The target is a YlxR domain-containing protein from Campylobacter.

Target sequence: MQIRSCVVCKNKFEQKKLLRFRIKNYKINKEDLTGRSFYICSDCIKKEEKILKKAVSRFVRISSLDELKGD

Starting antibody Fv, with each chain numbered sequentially: VH: EVQLVQSGAEVKKPGASVKVSCKASGYNFTHYEFHWVRQAPGQGLEWIGGIILYSDEIFYRRKFQGRVTMTADTSTSTVYMELSSLRSEDTAVYYCARNKRIDTKYFAYWGQGTLVTVSS VL: DVQVTQSPSSLSASVGDRVTITCRSSQSLLDSNGKNLLSWYLHKPGKAPQLLIYEASKRASGVPDRFSGSGSGTDFTLTISSLQPEDFATYYCQQSLSNPYTFGQGTKVEIK

Predicted complex (target, then binder):
């Protein structure tokens, strides 16, 4: 069982209960399953755009929340 | 684009069980919700239940509670719906569906449907 | 349970006609974020349902602009501004505010 921190609230969770986002060139990697990851819990993914953008900014550069939440 | 490919048609006798699979293409399988909807001959769409993969929440419409089980296999990007104690009124086309955007509640992607026929 | 009821149950129209279908909910579909959790789907025999409208008024990707949705709270409308031959189908509204995520009974649109 792997434990990871949510980048928004900093609380620890089982990795399988977290949304996993992979990093490629300061973008969210949607091409394959490689690269370093950051994690957001199910409660924090519901927070407003300003909070989510700030929390992920040290990992990725996104212009809209659709880059984070969209497929 | 995302595709949901379902298992083939099934013919079952009353009292049996059926397990329908729905394989999702793309990545981030666990970011989404999968739902099952059926249509019996001459009838409208009926929501059966759903599974939210990232929170491990599973919920069923009350009339199916106790007869339906929804599961997922992340290694194969596949969700399953099993319906037991089949009756003739369970004859229907069964669809799986998925949301498009994390934490949204609309079914943007649909499988091709699986006909389940229950007859003696 | 939240009930959604469509009107009419069926209609016939000619190509080019404006078609309006209504959906009424037994309680408000407005969520805590101010979004109306009401969707519209198109369903043709032998094919999977297709999402047309989400959050009451937003068109899904690839859906022609002749389809529009409106309404808030309990009363919602799907409008087809100029009916095309490919638009004959059954249309369903669905609420997704609360479990169970109920569909309306459907509206069959027939082209003359």
């Amino acid at each position: 069982m792997q434990i990871r921190s949510c980048v928004v609230c900093k609380n620890k969770f089982e990795q399988k209960k977290l949304l996993r986002f992979r990093i490629k060139n300061y973008k969210i990697n949607k091409e394959d399953l490689t690269g370093r990851s950051f994690y957001i819990c199910s409660d924090c993914i519901k927070k407003e755009e300003k909070i989510l953008k700030k929390a992920v900014s040290r990992f990725v550069r996104i212009s809209s929340l659709d880059e984070l939440k969209g497929d | 684009e995302v595709q949901l490919v379902q298992s083939g048609a099934e013919v079952k006798k009353p009292g049996a069980s059926v397990k329908v699979s729905c394989k999702a293409s793309g990545y981030n399988f666990t970011h989404y919700e999968f739902h099952w909807v059926r249509q019996a001959p001459g009838q409208g769409l009926e929501w059966i239940g759903g599974i939210i993969l990232y929170s491990d929440e599973i919920f069923y419409r009350r009339k199916f509670q106790g007869r339906v089980t929804m599961t997922a296999d992340t290694s194969t990007s596949t969700v399953y719906m099993e319906l037991s104690s089949l009756r003739s009124e369970d004859t229907a086309v069964y669809y799986c569906a998925r949301n498009k955007r994390i934490d949204t509640k609309y079914f943007a992607y649909w499988g091709q449907g699986t006909l389940v026929t229950v007859s003696s | 349970d939240v009930q959604v009821t469509q009107s009419p149950s069926s209609l016939s129209a000619s190509v080019g006609d404006r078609v309006t279908i209504t959906c009424r909910s037994s309680q408000s579909l407005l969520d805590s974020n101010g979004k109306n959790l009401l969707s519209w789907y198109l369903h043709k025999p032998g094919k999977a349902p297709q999402l047309l409208i989400y959050e009451a008024s937003k068109r899904a990707s690839g859906v022609p602009d002749r389809f529009s949705g409106s309404g808030s709270g309990t009363d919602f409308t799907l409008t087809i501004s100029s009916l095309q031959p490919e638009d004959f189908a059954t249309y369903y509204c669905q609420q997704s505010l609360s479990n169970p995520y109920t569909f309306g009974q459907g509206t069959k649109v027939e082209i003359k």

Nothing here has been measured in an assay; all structures and effects on binding are a model's predictions.

## Mutant 1

Heavy-chain tyrosine 54 to glutamine, in CDR-H2, is combined with aspartate 103 to tyrosine, in CDR-H3. Predicted affinity decreases. In the starting design, Tyr54 lies against target Leu19 and Ser42, and Asp103 against target Lys46. The mutant cannot be placed reliably on the target, so its contacts offer no explanation. The starting sequence remains the working design.

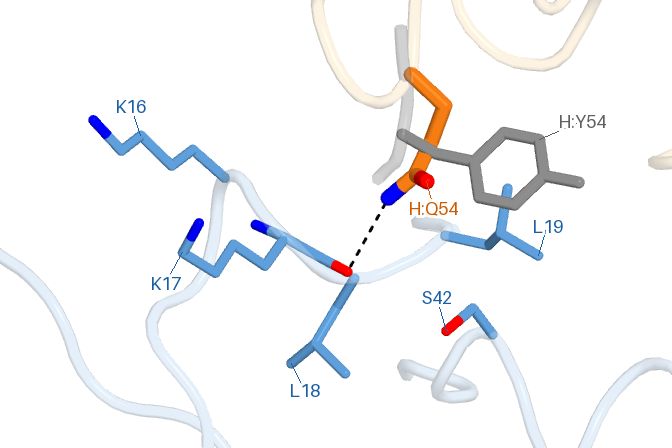
Heavy-chain tyrosine 54 to glutamine near target Leu19 and Ser42, with the old side chain gray, the new one orange and target residues blue. Dashes in these pictures mark polar contacts in a single prediction; a bond that most other predictions lack is treated as absent in the text.

## Mutant 2

Changing heavy-chain tyrosine 27 to arginine, in CDR-H1, and arginine 101 to serine, in CDR-H3, is predicted to impair binding. Tyr27 rests on target Lys30, Glu31 and Leu33, while Arg101 forms a salt bridge with target Asp66 and touches Lys69. Serine is probably too short to fill that role, but the mutant's modelled position is too uncertain to tell.

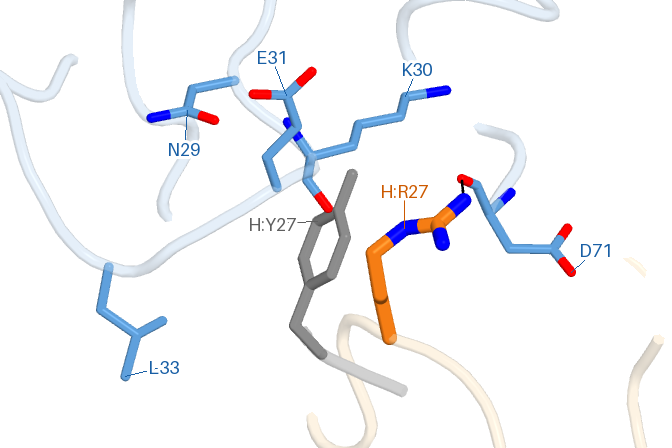
Heavy-chain tyrosine 27 to arginine, beside target Lys30, Glu31 and Leu33.

## Mutant 3

With heavy-chain isoleucine 102 to methionine and tyrosine 109 to phenylalanine, both in CDR-H3, the design ranks lower. Ile102 sits among target Leu19, Phe21, Ile45 and Lys69, and Tyr109 hydrogen-bonds to target Asp71. The replacements look conservative, yet methionine is more flexible than isoleucine and phenylalanine lacks a hydroxyl. No dependable complex emerges to show which difference matters.

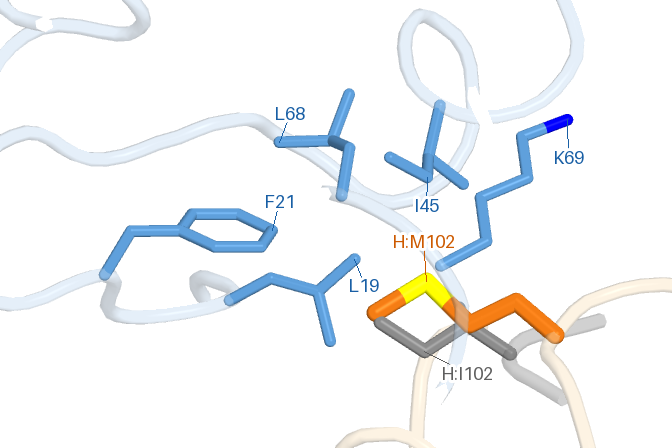
Heavy-chain isoleucine 102 to methionine, among target Leu19, Phe21, Ile45 and Lys69.

## Mutant 4

The heavy-chain replacements are tyrosine 32 to phenylalanine, in CDR-H1, and arginine 101 to phenylalanine. Predicted affinity increases. Tyr32 only grazes target Gly70 and Asp71, whereas Phe32 settles against Asp71, although heavy-chain Tyr109 loses its packing there. Phe101 gives up the salt bridge and lies across target Asp66, Lys69 and Gly70. A broad ring may suit this surface better than a flexible charged chain, but neither replacement is tested alone. Both enter the working design.

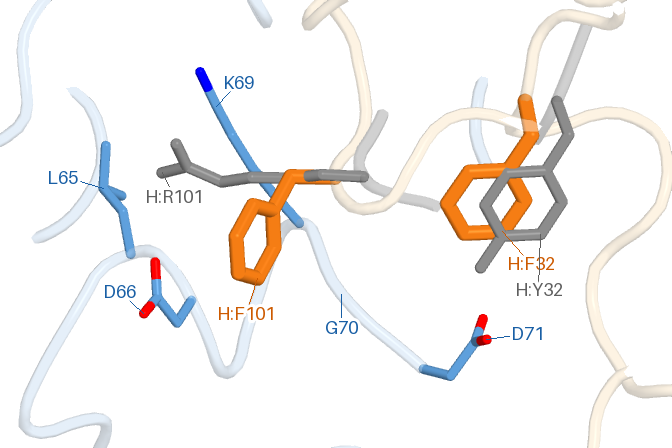
Heavy-chain arginine 101 to phenylalanine and tyrosine 32 to phenylalanine, with target Asp66, Lys69, Gly70 and Asp71.

## Mutant 5

Heavy-chain phenylalanine 101 to arginine is paired with aspartate 103 to valine, and predicted affinity is much lower. Arg101 recovers the salt bridge to target Asp66 but does not cover Gly70. In the working design, Asp103 now forms a salt bridge with target Lys46; valine touches that lysine without pairing with its charge. Both losses may contribute.

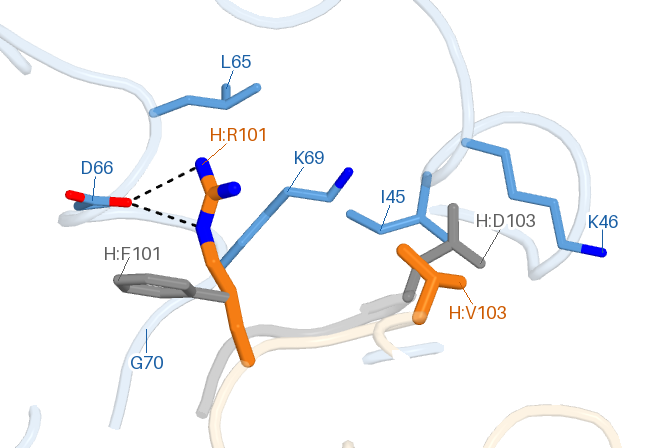
Heavy-chain phenylalanine 101 to arginine and aspartate 103 to valine, with target Lys46, Asp66 and Lys69.

## Mutant 6

Heavy-chain serine 55 to tryptophan, in CDR-H2, together with isoleucine 102 to tryptophan is predicted to impair binding severely. Ser55 scarcely reaches target Ser42, but Ile102 is already surrounded by target side chains. Tryptophan may be too bulky there, though no trustworthy structure is available to confirm this.

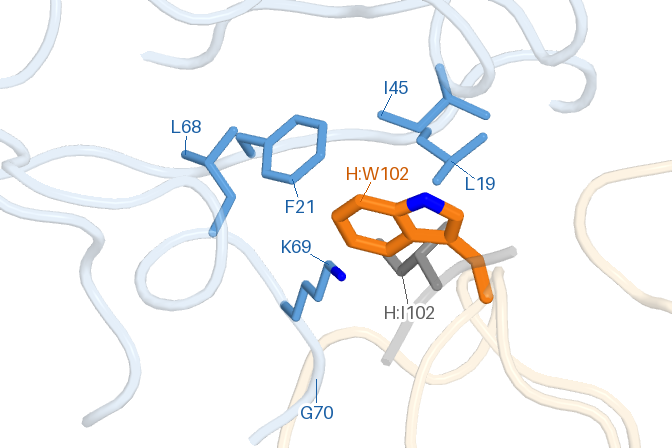
Heavy-chain isoleucine 102 to tryptophan, near target Leu19, Phe21 and Ile45.

## Mutant 7

This mutant carries heavy-chain tyrosine 54 to glutamine and isoleucine 102 to leucine. It ranks far lower. Gln54 keeps target Leu19 and hydrogen-bonds to the Lys17 backbone, but loses the ring's contacts with Ser42 and Ile45. Leu102 preserves the backbone hydrogen bond to target Lys69 yet no longer reaches Phe21. Gains elsewhere at target Gly70 and Asp71 do not compensate, suggesting that the fit to the hydrophobic patch matters more.

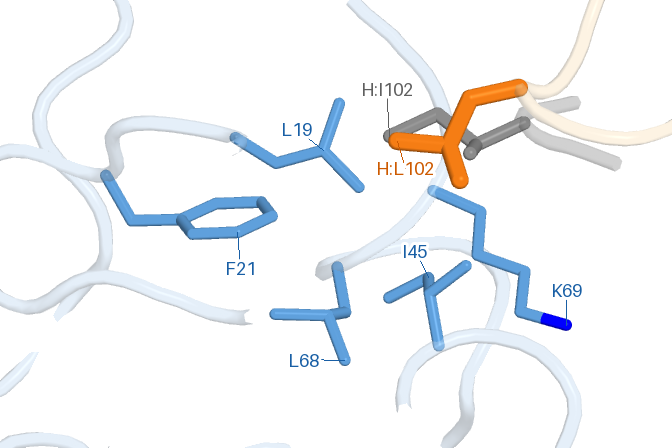
Heavy-chain isoleucine 102 to leucine, with target Leu19, Phe21, Ile45 and Lys69.

## Mutant 8

After heavy-chain tyrosine 27 to tryptophan and phenylalanine 32 to glutamate, predicted affinity decreases sharply. Tyr27 here covers target Lys30, Glu31 and Asp32 and hydrogen-bonds to the Glu31 backbone; Trp27 meets only Asp32 and Leu33. Glu32 puts a negative charge beside target Asp71, probably turning a packing contact into a repulsion.

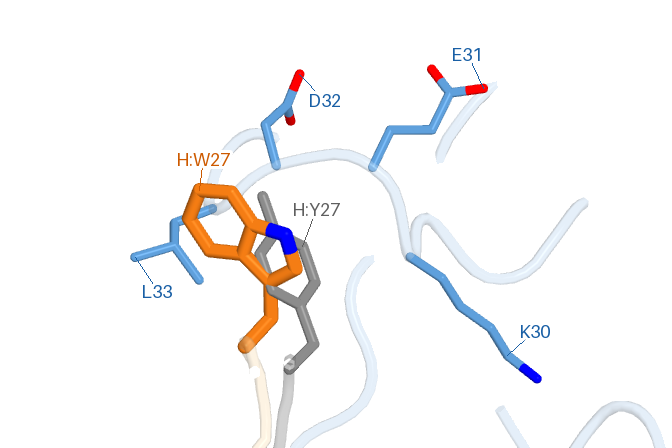
Heavy-chain tyrosine 27 to tryptophan, along the target loop from Lys30 to Leu33.

## Mutant 9

Combining heavy-chain isoleucine 102 to leucine with aspartate 103 to isoleucine gives much lower predicted affinity. Leucine again misses target Phe21, and Ile103 touches target Lys46 without the salt bridge. Either loss could be responsible. Leucine and isoleucine have the same atoms, but their different branching changes which neighbours they reach.

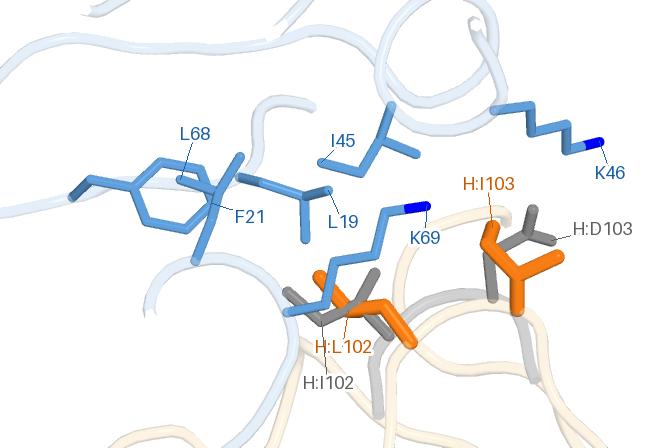
Heavy-chain isoleucine 102 to leucine and aspartate 103 to isoleucine, near target Phe21, Ile45 and Lys46.

## Mutant 10

Heavy-chain isoleucine 102 to tyrosine accompanies aspartate 103 to valine. The pair is predicted to impair binding greatly. A large, polar-tipped ring replaces the compact side chain on the target's hydrophobic patch, and the charge partner of target Lys46 disappears. These are only plausible causes, because the model cannot settle on a bound arrangement.

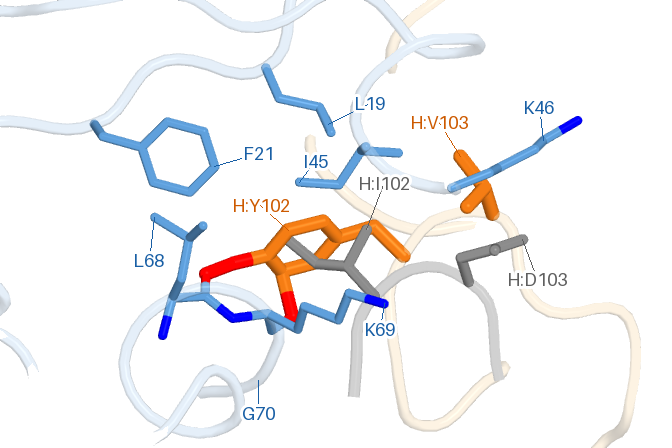
Heavy-chain isoleucine 102 to tyrosine and aspartate 103 to valine, near target Leu19, Phe21 and Lys46.

## Mutant 11

With heavy-chain serine 55 to alanine and aspartate 103 to arginine, the design ranks far lower. Arg103 leaves target Lys46, hydrogen-bonds to the backbone of Ile45 and Lys47, and lies against Ile45, Leu52 and Leu65. Lys46 instead touches heavy-chain Ala55 and pairs with heavy-chain Glu57. Meanwhile, heavy-chain Tyr54, Phe101 and Ile102 lose target Ser42, Gly70 and Leu19, respectively. The new contacts seem to come at the expense of more useful ones.

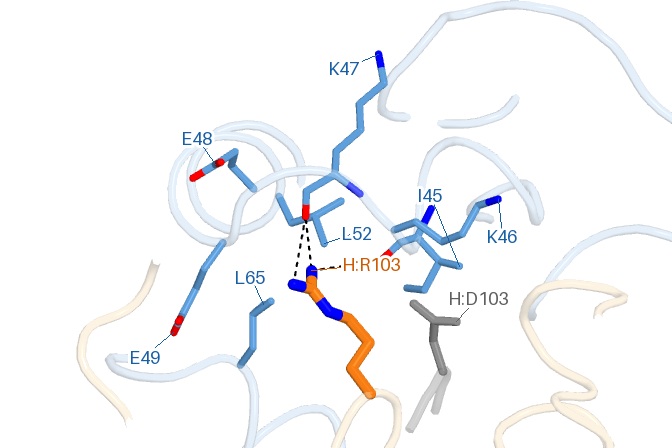
Heavy-chain aspartate 103 to arginine, with target Ile45, Lys46, Lys47, Leu52 and Leu65.

## Mutant 12

Heavy-chain serine 55 to lysine, together with tyrosine 109 to arginine, is predicted to improve binding. Tyr109 only brushes target Asp71 in the working design, whereas Arg109 forms a salt bridge with it. Asp71 also gains packing from heavy-chain Val2 and Arg98 and a backbone hydrogen bond from heavy-chain Lys100. Lys55 rests on target Ser42, although close to the like charge of Lys46. The gains around Asp71 may outweigh that repulsion, and both replacements join the working design.

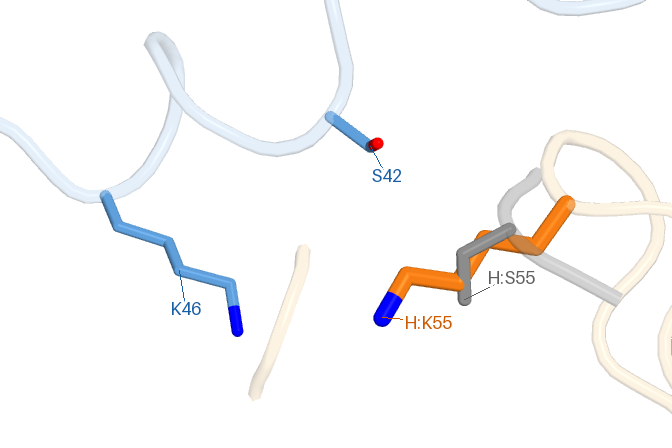
Heavy-chain serine 55 to lysine, beside target Ser42 and Lys46.

## Mutant 13

The heavy-chain replacements are phenylalanine 32 to glutamine and phenylalanine 101 to glutamate. Predicted affinity decreases steeply. Polar groups replace the rings that cover target Asp66 and Lys69 through Asp71, and Glu101 could be repelled by Asp66. This remains conjecture, since the modelled complex is unreliable.

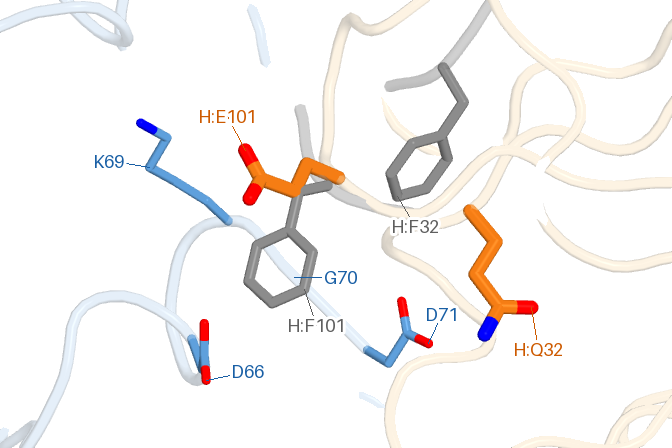
Heavy-chain phenylalanine 101 to glutamate and phenylalanine 32 to glutamine, with target Asp66, Lys69 and Asp71.

## Mutant 14

For heavy-chain phenylalanine 32 to tyrosine plus isoleucine 102 to threonine, predicted affinity is lower. Tyr32 trades packing for hydrogen bonds to target Gly70 and Asp71. Thr102, branched like isoleucine but smaller and polar, adds a hydrogen bond to the target Lys69 backbone and loses Phe21. Asp71 also loses its packing with heavy-chain Arg98 and its backbone bond to heavy-chain Lys100. The added hydrogen bonds apparently do not repay these losses.

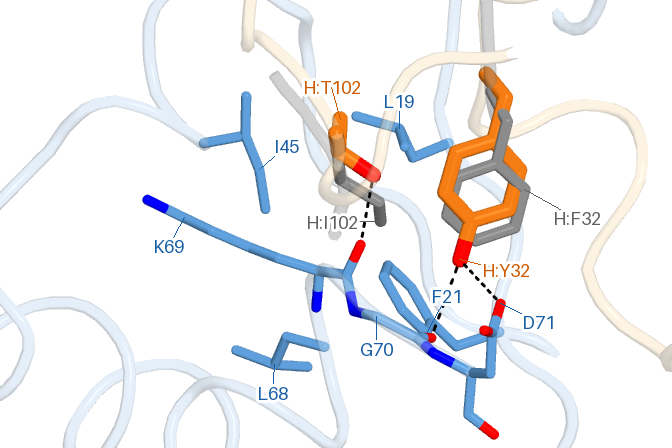
Heavy-chain isoleucine 102 to threonine and phenylalanine 32 to tyrosine, with target Phe21, Lys69, Gly70 and Asp71.

## Mutant 15

Heavy-chain tyrosine 27 to threonine is paired with lysine 100 to serine, in CDR-H3. Predicted affinity is higher. In the working design, Tyr27 now touches only target Lys30. Thr27 hydrogen-bonds to that residue's backbone and contacts the loop from Lys30 to Leu33, perhaps because a smaller side chain lets it approach. Ser100 keeps the backbone bond to target Asp71, so the contacts do not reveal its contribution. Both replacements are carried forward.

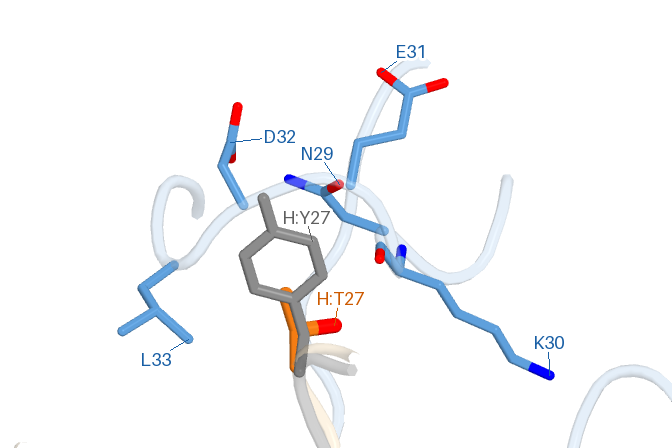
Heavy-chain tyrosine 27 to threonine, along the target loop from Asn29 to Leu33.

## Mutant 16

Changing heavy-chain histidine 31 to phenylalanine, in CDR-H1, and phenylalanine 101 to valine is predicted to impair binding strongly. His31 lies on target Leu19 and Phe21 and hydrogen-bonds to the Arg20 backbone. Phe31, whose ring cannot make that bond, instead meets target Lys17, Leu18, Leu19 and Ser42. Val101 retains only target Lys69, losing Leu65, Asp66 and Gly70. The antibody shifts, with heavy-chain Asn28 taking over the Arg20 bond and Thr27 losing target Lys30 and Asp32. The original pair probably helps hold the loops in register.

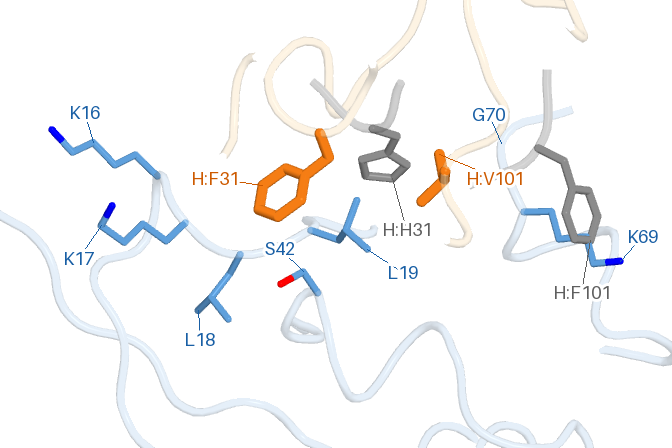
Heavy-chain histidine 31 to phenylalanine and phenylalanine 101 to valine, with target Lys17, Leu19, Ser42 and Lys69.

## The resulting design

Mutant 15 is the best overall, ranking far higher than the start, and its interface is modelled with confidence. It carries heavy-chain Thr27, Phe32, Lys55, Ser100, Phe101 and Arg109, with the light-chain sequence unchanged.

Final sequence: VH: EVQLVQSGAEVKKPGASVKVSCKASGTNFTHFEFHWVRQAPGQGLEWIGGIILYKDEIFYRRKFQGRVTMTADTSTSTVYMELSSLRSEDTAVYYCARNSFIDTKYFARWGQGTLVTVSS VL: DVQVTQSPSSLSASVGDRVTITCRSSQSLLDSNGKNLLSWYLHKPGKAPQLLIYEASKRASGVPDRFSGSGSGTDFTLTISSLQPEDFATYYCQQSLSNPYTFGQGTKVEIK

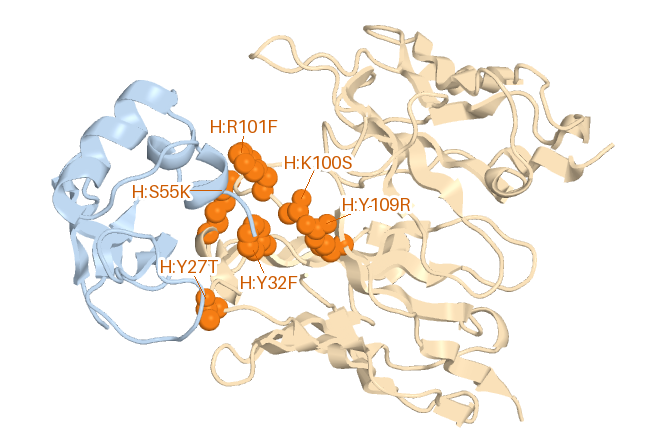
The whole final complex, with the target pale blue, the antibody pale orange and side chains that differ from the start as orange spheres.

## What the target favors

The predictions favor an interface carried by heavy-chain residues, although paired replacements make each single preference an inference. The target's Leu19, Phe21 and Ile45 patch is best served by a compact, branched isoleucine at 102, flanked by an aromatic Tyr54 and a hydrogen-bonding His31. The target's stretch from Leu65 to Asp71 favors phenylalanine at heavy-chain 101 and 32, with Arg98 and Arg109 supplying positive charge to Asp71. A small polar threonine at heavy-chain 27 suits the target's Lys30 loop, and aspartate at 103 suits its Lys46. Heavy-chain Lys55 and Ser100 are at least tolerated.

The predictions disfavor reshaping Ile102, even to leucine, exchanging Asp103 for a hydrophobic or positive residue, placing acidic side chains near target Asp66 or Asp71, and giving up close packing merely to add hydrogen bonds.